A phenylalanine on a loop of the target lies at the heart of this site, surrounded by side chains of the nanobody designed against it. The target is a transcobalamin-like C-terminal domain-containing protein from the Microgenomates group. All structures and outcomes here are computed predictions, and real binding may differ.

Target sequence: MKKYWYLVAVTAIGLLTIVYSFRTKQDIQTAKPQAQEFKTTLIIDYGDENANSYEINAKETDTAFSILKSETEKQGIYLETQQYDFGVFVKKIGILESGTKKSWIYYVNNVSGDKAADLYSLKENDTVLWKYETPKY

Starting nanobody: EVQLVESGGGLVQPGGSLTLSCAASGFTIIGYPLAWYRQAPGKKRELVAGVMNIGLTYYMDSVKGRFTISRDNAKNSVYLQMNSLRAEDTAVYYCAAYDPLDEDNNYWGQGTLVTVSS

Predicted complex (target, then binder):
Amino acid sequence: MKKYWYLVAVTAIGLLTIVYSFRTKQDIQTAKPQAQEFKTTLIIDYGDENANSYEINAKETDTAFSILKSETEKQGIYLETQQYDFGVFVKKIGILESGTKKSWIYYVNNVSGDKAADLYSLKENDTVLWKYETPKY
Amino acid sequence: EVQLVESGGGLVQPGGSLTLSCAASGFTIIGYPLAWYRQAPGKKRELVAGVMNIGLTYYMDSVKGRFTISRDNAKNSVYLQMNSLRAEDTAVYYCAAYDPLDEDNNYWGQGTLVTVSS
Repeated sequence: MKKYWYLVAVTAIGLLTIVYSFRTKQDIQTAKPQAQEFKTTLIIDYGDENANSYEINAKETDTAFSILKSETEKQGIYLETQQYDFGVFVKKIGILESGTKKSWIYYVNNVSGDKAADLYSLKENDTVLWKYETPKY
Repeated sequence: EVQLVESGGGLVQPGGSLTLSCAASGFTIIGYPLAWYRQAPGKKRELVAGVMNIGLTYYMDSVKGRFTISRDNAKNSVYLQMNSLRAEDTAVYYCAAYDPLDEDNNYWGQGTLVTVSS
């Protein structure tokens, strides 16, 4: 009789220590810092003095493309893209389609990107401009 | 008939330079994204460099600062300037053009061999 109660008590204490250790280990693993948001600006310029500006709360994982994608979805603006091995190409925003005469070009802080927009990581206070214009070749 | 024809490959010593050319015929490269791939013996084909129809470029990490992709719409050609060549750059180099209106309509050249050896 006493022997079985001792075994139950030892196993209960062992299980509690295992649960406590697992719980503290899990709490430590799940207590990561939340990704910090920072302010950025998105401008979509359709040409002919038709431009809209949006304030974006971006994360360190956001790119010059990702904020365009998320904001066009939020605003109900049509966005069509093509993914290549070397980056994303923006084919159409709203009714304006990229072609040989005009295309969608992006700028960050007034400097045109030299790589695909999905490869351009954002920093706090970046201004991203997407502009429908004749590309420089 | 649509063709991409690579040229400019050859044997070069380490530290040397080569310019690869890819001439397109049967279509204009204006509006086409273009790329250079390479395949070394026993390895998978890998993207080396790309250029969007709007001039944005990409380079794999091992070639950044050594290789330059460019397009010349007037000559209907794409180039790969390769400087500071290394033995690991030895491969067959392929030019590719992607139809932006038809994902199934991509064009590939037959390749040009680059050998970097002393």

Numbering runs sequentially along each chain, not by an antibody scheme. That phenylalanine is the target's Phe86, and the binder meets it with Pro33, Ala35, Leu47, Met52, Tyr58 and Tyr98. Elsewhere, binder Tyr37 hydrogen-bonds to target Asp85, and binder Thr57 to the backbone of target Asp114.

What happens with histidine in place of Pro33 in the binder's CDR1 and tryptophan in place of Asn53 in CDR2? Predicted affinity rises, and this becomes the running best. His33 keeps proline's contacts with target Tyr84 and Phe86 and adds Phe89. Trp53 gives up a backbone hydrogen bond to target Tyr137 but spreads from Phe89 across Gly99, Thr100, Ser103 and Pro135. The changes arrive together, so neither can claim the gain alone.

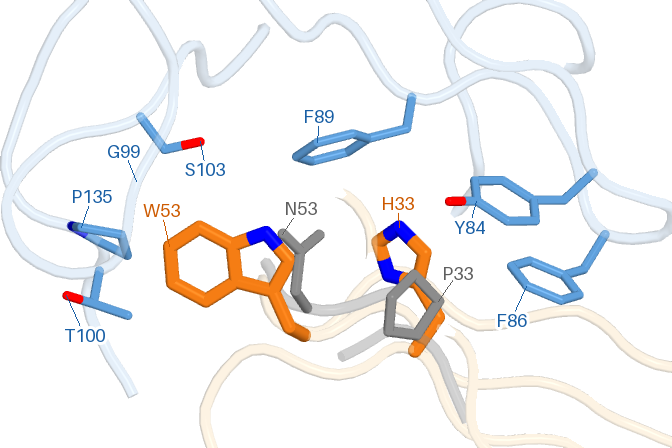
Histidine in place of Pro33 and tryptophan in place of Asn53 near target Phe86, Phe89 and Pro135, with old side chains gray, new ones orange and target residues blue. Here and below, any dashes link polar atoms that lie close in one sampled model; the text counts only contacts that most of the models share.

How does the binder take tryptophan in place of Ile54, next door in CDR2? Predicted affinity falls sharply, so isoleucine stays. Isoleucine rests on target Ile105, and tryptophan also reaches Phe89 and Pro135. However, binder Met52 loses target Val88 and Phe89, and binder Thr57 loses its backbone-to-backbone bond with target Asp114. The big ring may be displacing its own loop.

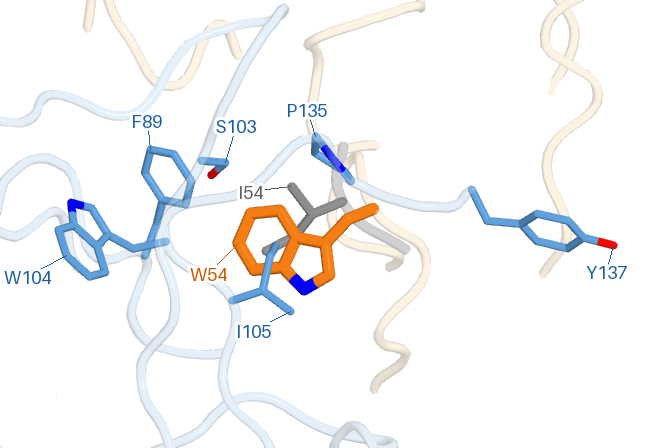
Tryptophan in place of Ile54, near target Phe89, Ile105 and Pro135.

What about isoleucine in place of His33, together with tryptophan in place of Met52 in CDR2? This design is far less likely to bind, by the model, and is dropped. Trp52 touches the same target stretch as methionine, Phe86 through Phe89, but Ile33 misses Phe89, and binder Ala35 comes away from target Phe86. Either change could be responsible.

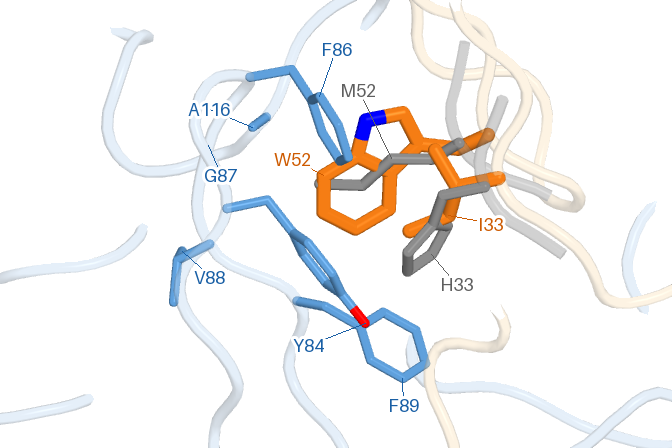
Isoleucine in place of His33 and tryptophan in place of Met52, near target Tyr84, Phe86 and Phe89.

Where does phenylalanine in place of His33 lead, paired with valine in place of Tyr98 in CDR3? Predicted affinity decreases, and neither is kept. Phe33 meets the same target rings as histidine, while Val98 keeps target Tyr84 but loses tyrosine's contact with Phe86. That loss may matter, though this trial cannot separate the changes.

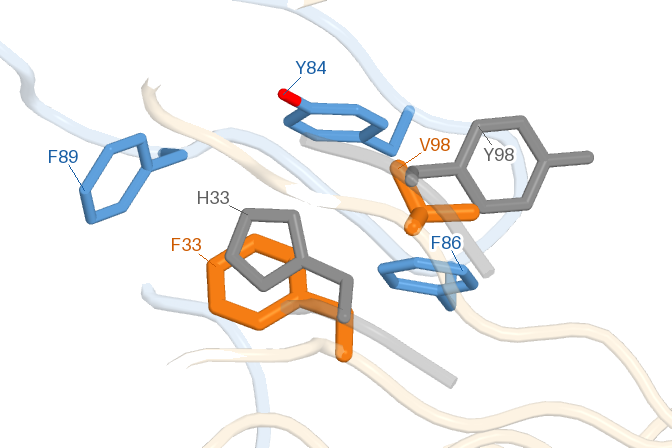
Phenylalanine in place of His33 and valine in place of Tyr98, beside target Tyr84, Phe86 and Phe89.

What follows from isoleucine in place of Tyr58 in CDR2? Predicted affinity falls a long way, and tyrosine stays. Isoleucine still touches target Phe86 and adds Leu119, but neighboring binder Thr57 loses its hydrogen bonds to target Asp114. A flat ring may seat against Phe86 better than a branched chain does.

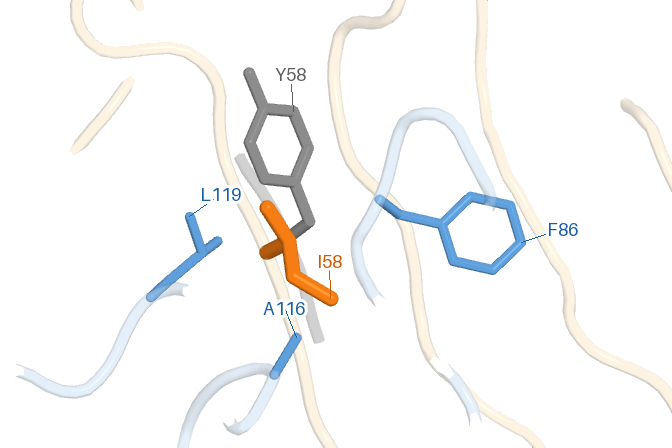
Isoleucine in place of Tyr58, near target Phe86 and Leu119.

What does removing a charge do, with asparagine in place of Asp99 in CDR3? Predicted affinity holds about level, and the running best stands. Either side chain only grazes target Tyr84, so the charge probably has little role at the interface.

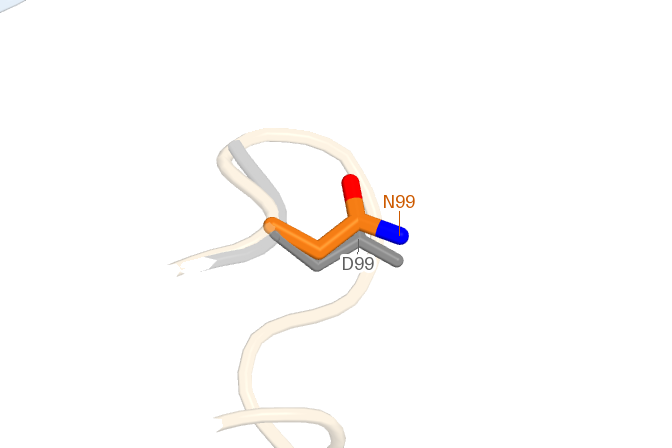
Asparagine in place of Asp99, with no target residue near enough to draw.

And isoleucine in place of Leu56 in CDR2? The design is about as likely to bind, by the model, so leucine remains. Leucine lies against target Tyr106, Asp114 and Lys115, whereas isoleucine keeps only Lys115. New contacts elsewhere, such as binder Leu101 with target Gly99, may offset the losses.

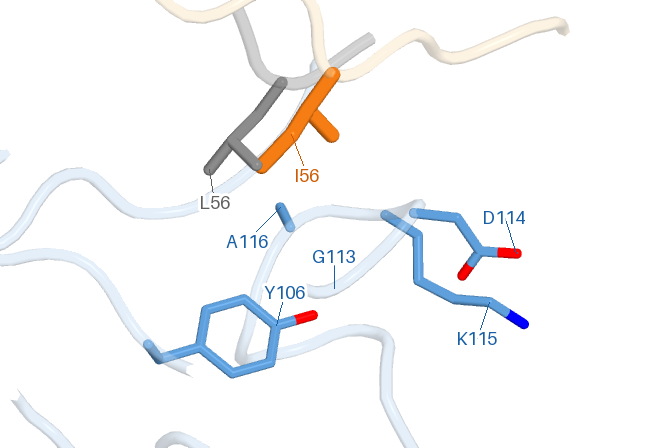
Isoleucine in place of Leu56, near target Tyr106, Asp114 and Lys115.

What comes of threonine in place of Trp53 in CDR2? Predicted affinity increases, giving a new running best. Tryptophan's broad footprint on target Phe89, Gly99, Thr100, Ser103 and Pro135 disappears, and threonine merely brushes Phe89 and Tyr137. The contacts do not explain the gain; perhaps a small polar residue suits this partly polar patch better than a bulky ring.

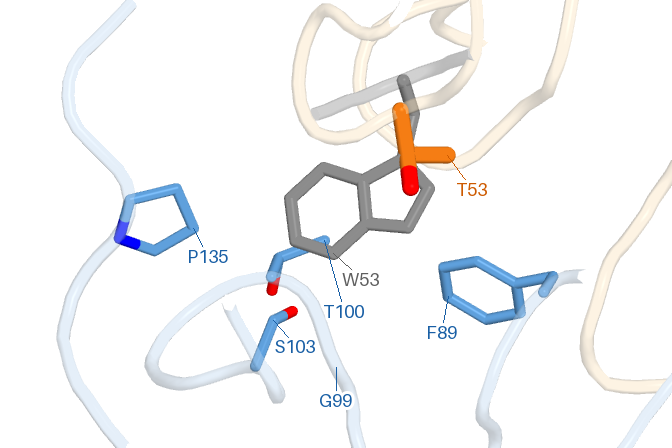
Threonine in place of Trp53, near target Phe89, Thr100 and Pro135.

How does phenylalanine in place of His33 fare on its own? Predicted affinity falls, so the binder keeps histidine. Both rings touch target Tyr84, Phe86 and Phe89, but with phenylalanine, binder Met52 loses target Gly87 and Val88, and binder Ile54 loses target Phe89. The smaller, more polar histidine seems to fit better among its neighbors.

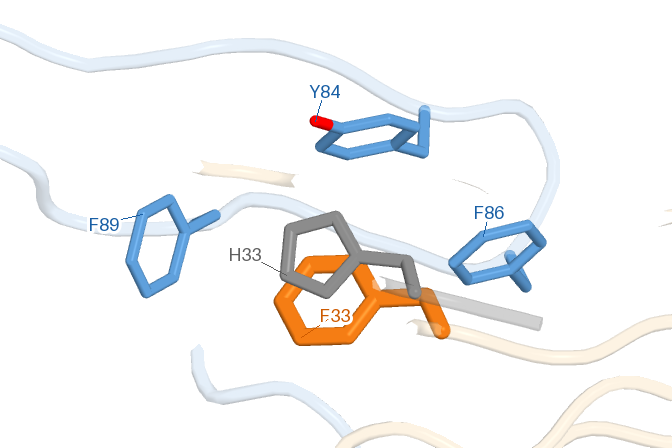
Phenylalanine in place of His33, among target Tyr84, Phe86 and Phe89.

What would you expect from tyrosine in place of Ile54 in CDR2? The design is less likely to bind, by the model, and is set aside. Tyrosine keeps isoleucine's current contacts with target Phe89 and Ile105, reaches Pro135 and Tyr137, and hydrogen-bonds to Ser103 and the backbone of Gly99. These additions do not account for the decline, but alongside the tryptophan result they suggest that large rings fit poorly here.

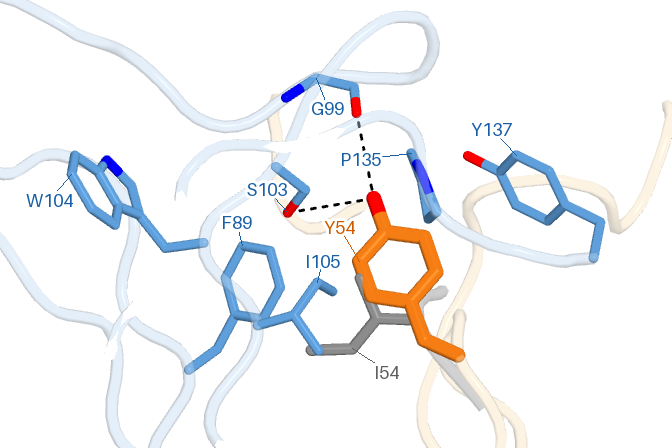
Tyrosine in place of Ile54, near target Gly99, Ser103 and Ile105.

What if the binder carries leucine in place of Tyr58 and, in CDR3, asparagine in place of Glu103? Predicted affinity decreases steeply, and both are discarded. Leu58 touches target Phe86 and Leu119, as isoleucine does, while the shorter Asn103 nearly loses glutamate's contact with target Gln82. The blame cannot be divided, though the result fits a preference for tyrosine at binder position 58.

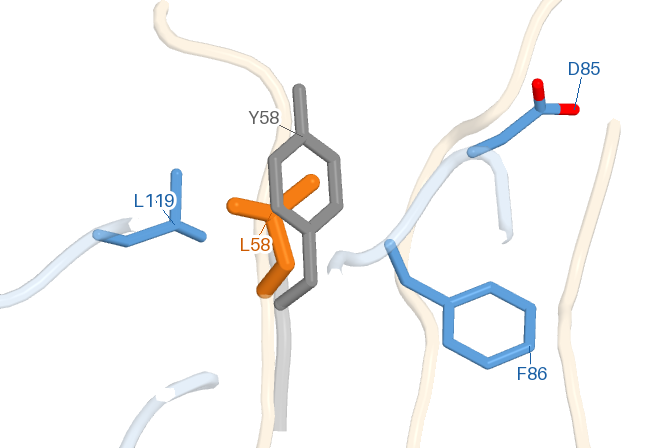
Leucine in place of Tyr58, near target Asp85, Phe86 and Leu119.

How about leucine in place of Ile30 in CDR1? Predicted affinity is essentially unchanged, and isoleucine stays. Leucine settles against target Thr100, which isoleucine only skims in the running best, but this contact appears to count for little.

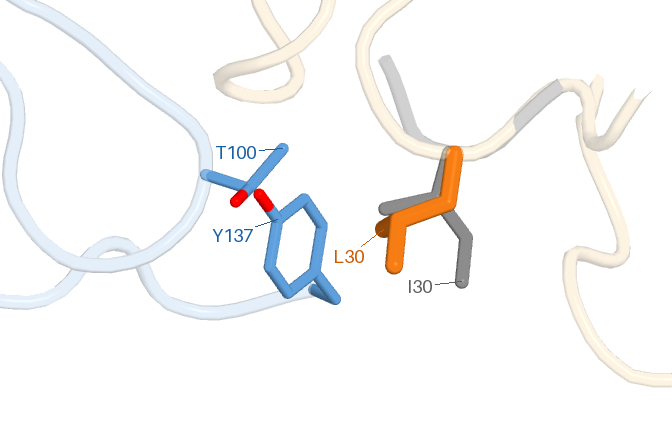
Leucine in place of Ile30, near target Thr100 and Tyr137.

What is the effect of phenylalanine in place of Met52 in CDR2? It brings a fall in predicted affinity, so methionine is retained. The ring keeps target Phe86, Gly87 and Phe89 and trades Val88 for Tyr84 and Ala116, while binder Thr57 loses a hydrogen bond to the backbone of target Asp114. Flexible methionine may follow this surface more easily than a rigid ring.

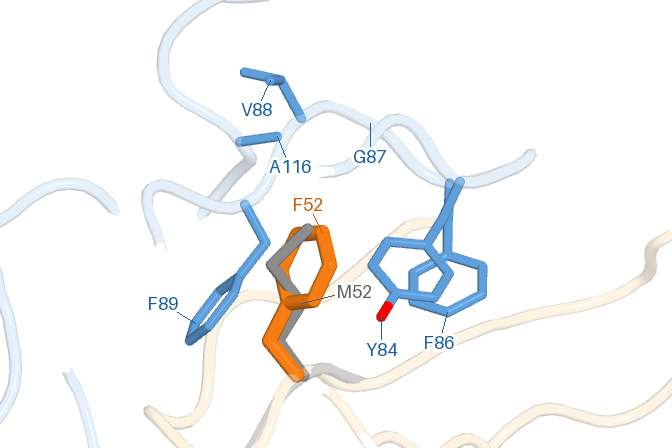
Phenylalanine in place of Met52, near target Phe86, Val88, Phe89 and Ala116.

How does the design respond to a positive charge in CDR2, with arginine in place of Leu56? It becomes much less likely to bind, by the model, and leucine stays. Arginine retains contact with target Tyr106, Asp114 and Lys115 and adds hydrogen bonds to Ser112 and the backbones of Tyr106 and Gly113. Those contacts alone would suggest a gain; the cost may lie in partly burying a charge beside target Lys115.

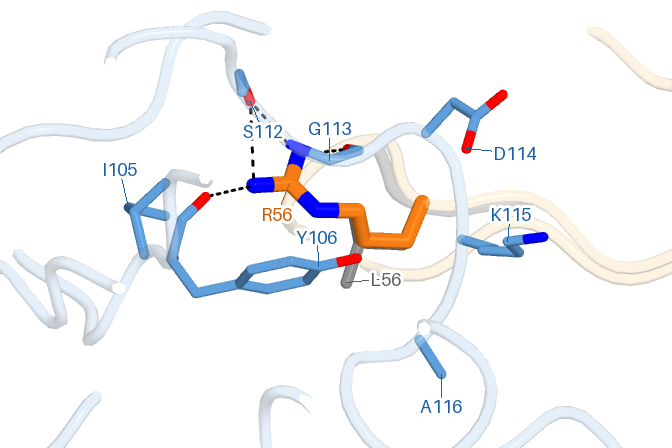
Arginine in place of Leu56, near target Tyr106, Ser112, Asp114 and Lys115.

What does isoleucine in place of Pro100 do in CDR3? Predicted affinity rises, and the change joins the running best. Isoleucine keeps proline's contact with target Phe89 and extends to Gly99, while binder Ile30 closes on target Thr100 and binder Met52 leaves target Val88. Longer hydrophobic reach or a freer backbone could explain the benefit.

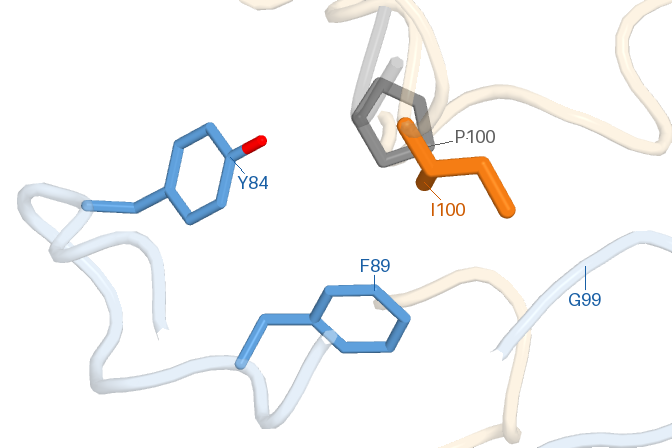
Isoleucine in place of Pro100, near target Tyr84, Phe89 and Gly99.

The best design overall has histidine in place of Pro33, threonine in place of Asn53 and isoleucine in place of Pro100. Its predicted affinity is far above that of the starting nanobody, and its interface is modelled with confidence.

Final sequence: EVQLVESGGGLVQPGGSLTLSCAASGFTIIGYHLAWYRQAPGKKRELVAGVMTIGLTYYMDSVKGRFTISRDNAKNSVYLQMNSLRAEDTAVYYCAAYDILDEDNNYWGQGTLVTVSS

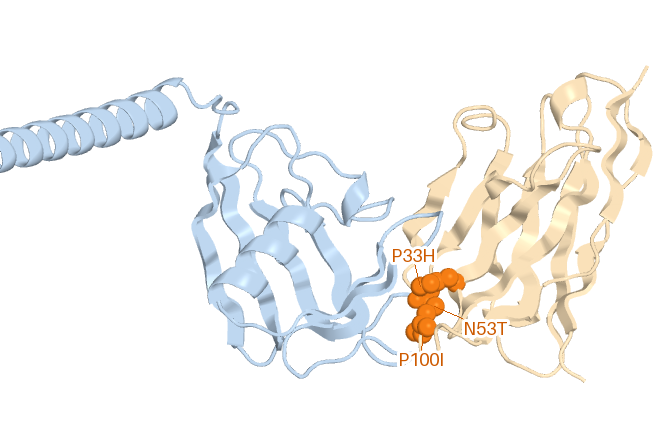
The whole final complex, with the target pale blue, the binder pale orange and side chains that differ from the start as orange spheres.

So what does this target want from a binder? The predictions favor a close fit around its aromatic Tyr84, Phe86 and Phe89. On the binder, that means histidine at 33, flexible methionine at 52, tyrosine at 58 and isoleucine at 100, supported by Ala35, Leu47 and Tyr98. They also favor small, polar threonine over tryptophan at 53, and medium-sized aliphatic side chains at 54 and 56, facing target Ile105 and Lys115 respectively. The favored design preserves the hydrogen bonds from binder Tyr37 to target Asp85 and from binder Thr57 to the backbone of target Asp114.

The predictions discourage large rings at binder positions 52 and 54, phenylalanine at 33, branched aliphatic residues at 58 and arginine at 56, while conservative changes at 30 and 99 make little difference. Across CDR2, touching more of the target is a poor guide to predicted affinity, and a side chain that fits its place appears to matter more.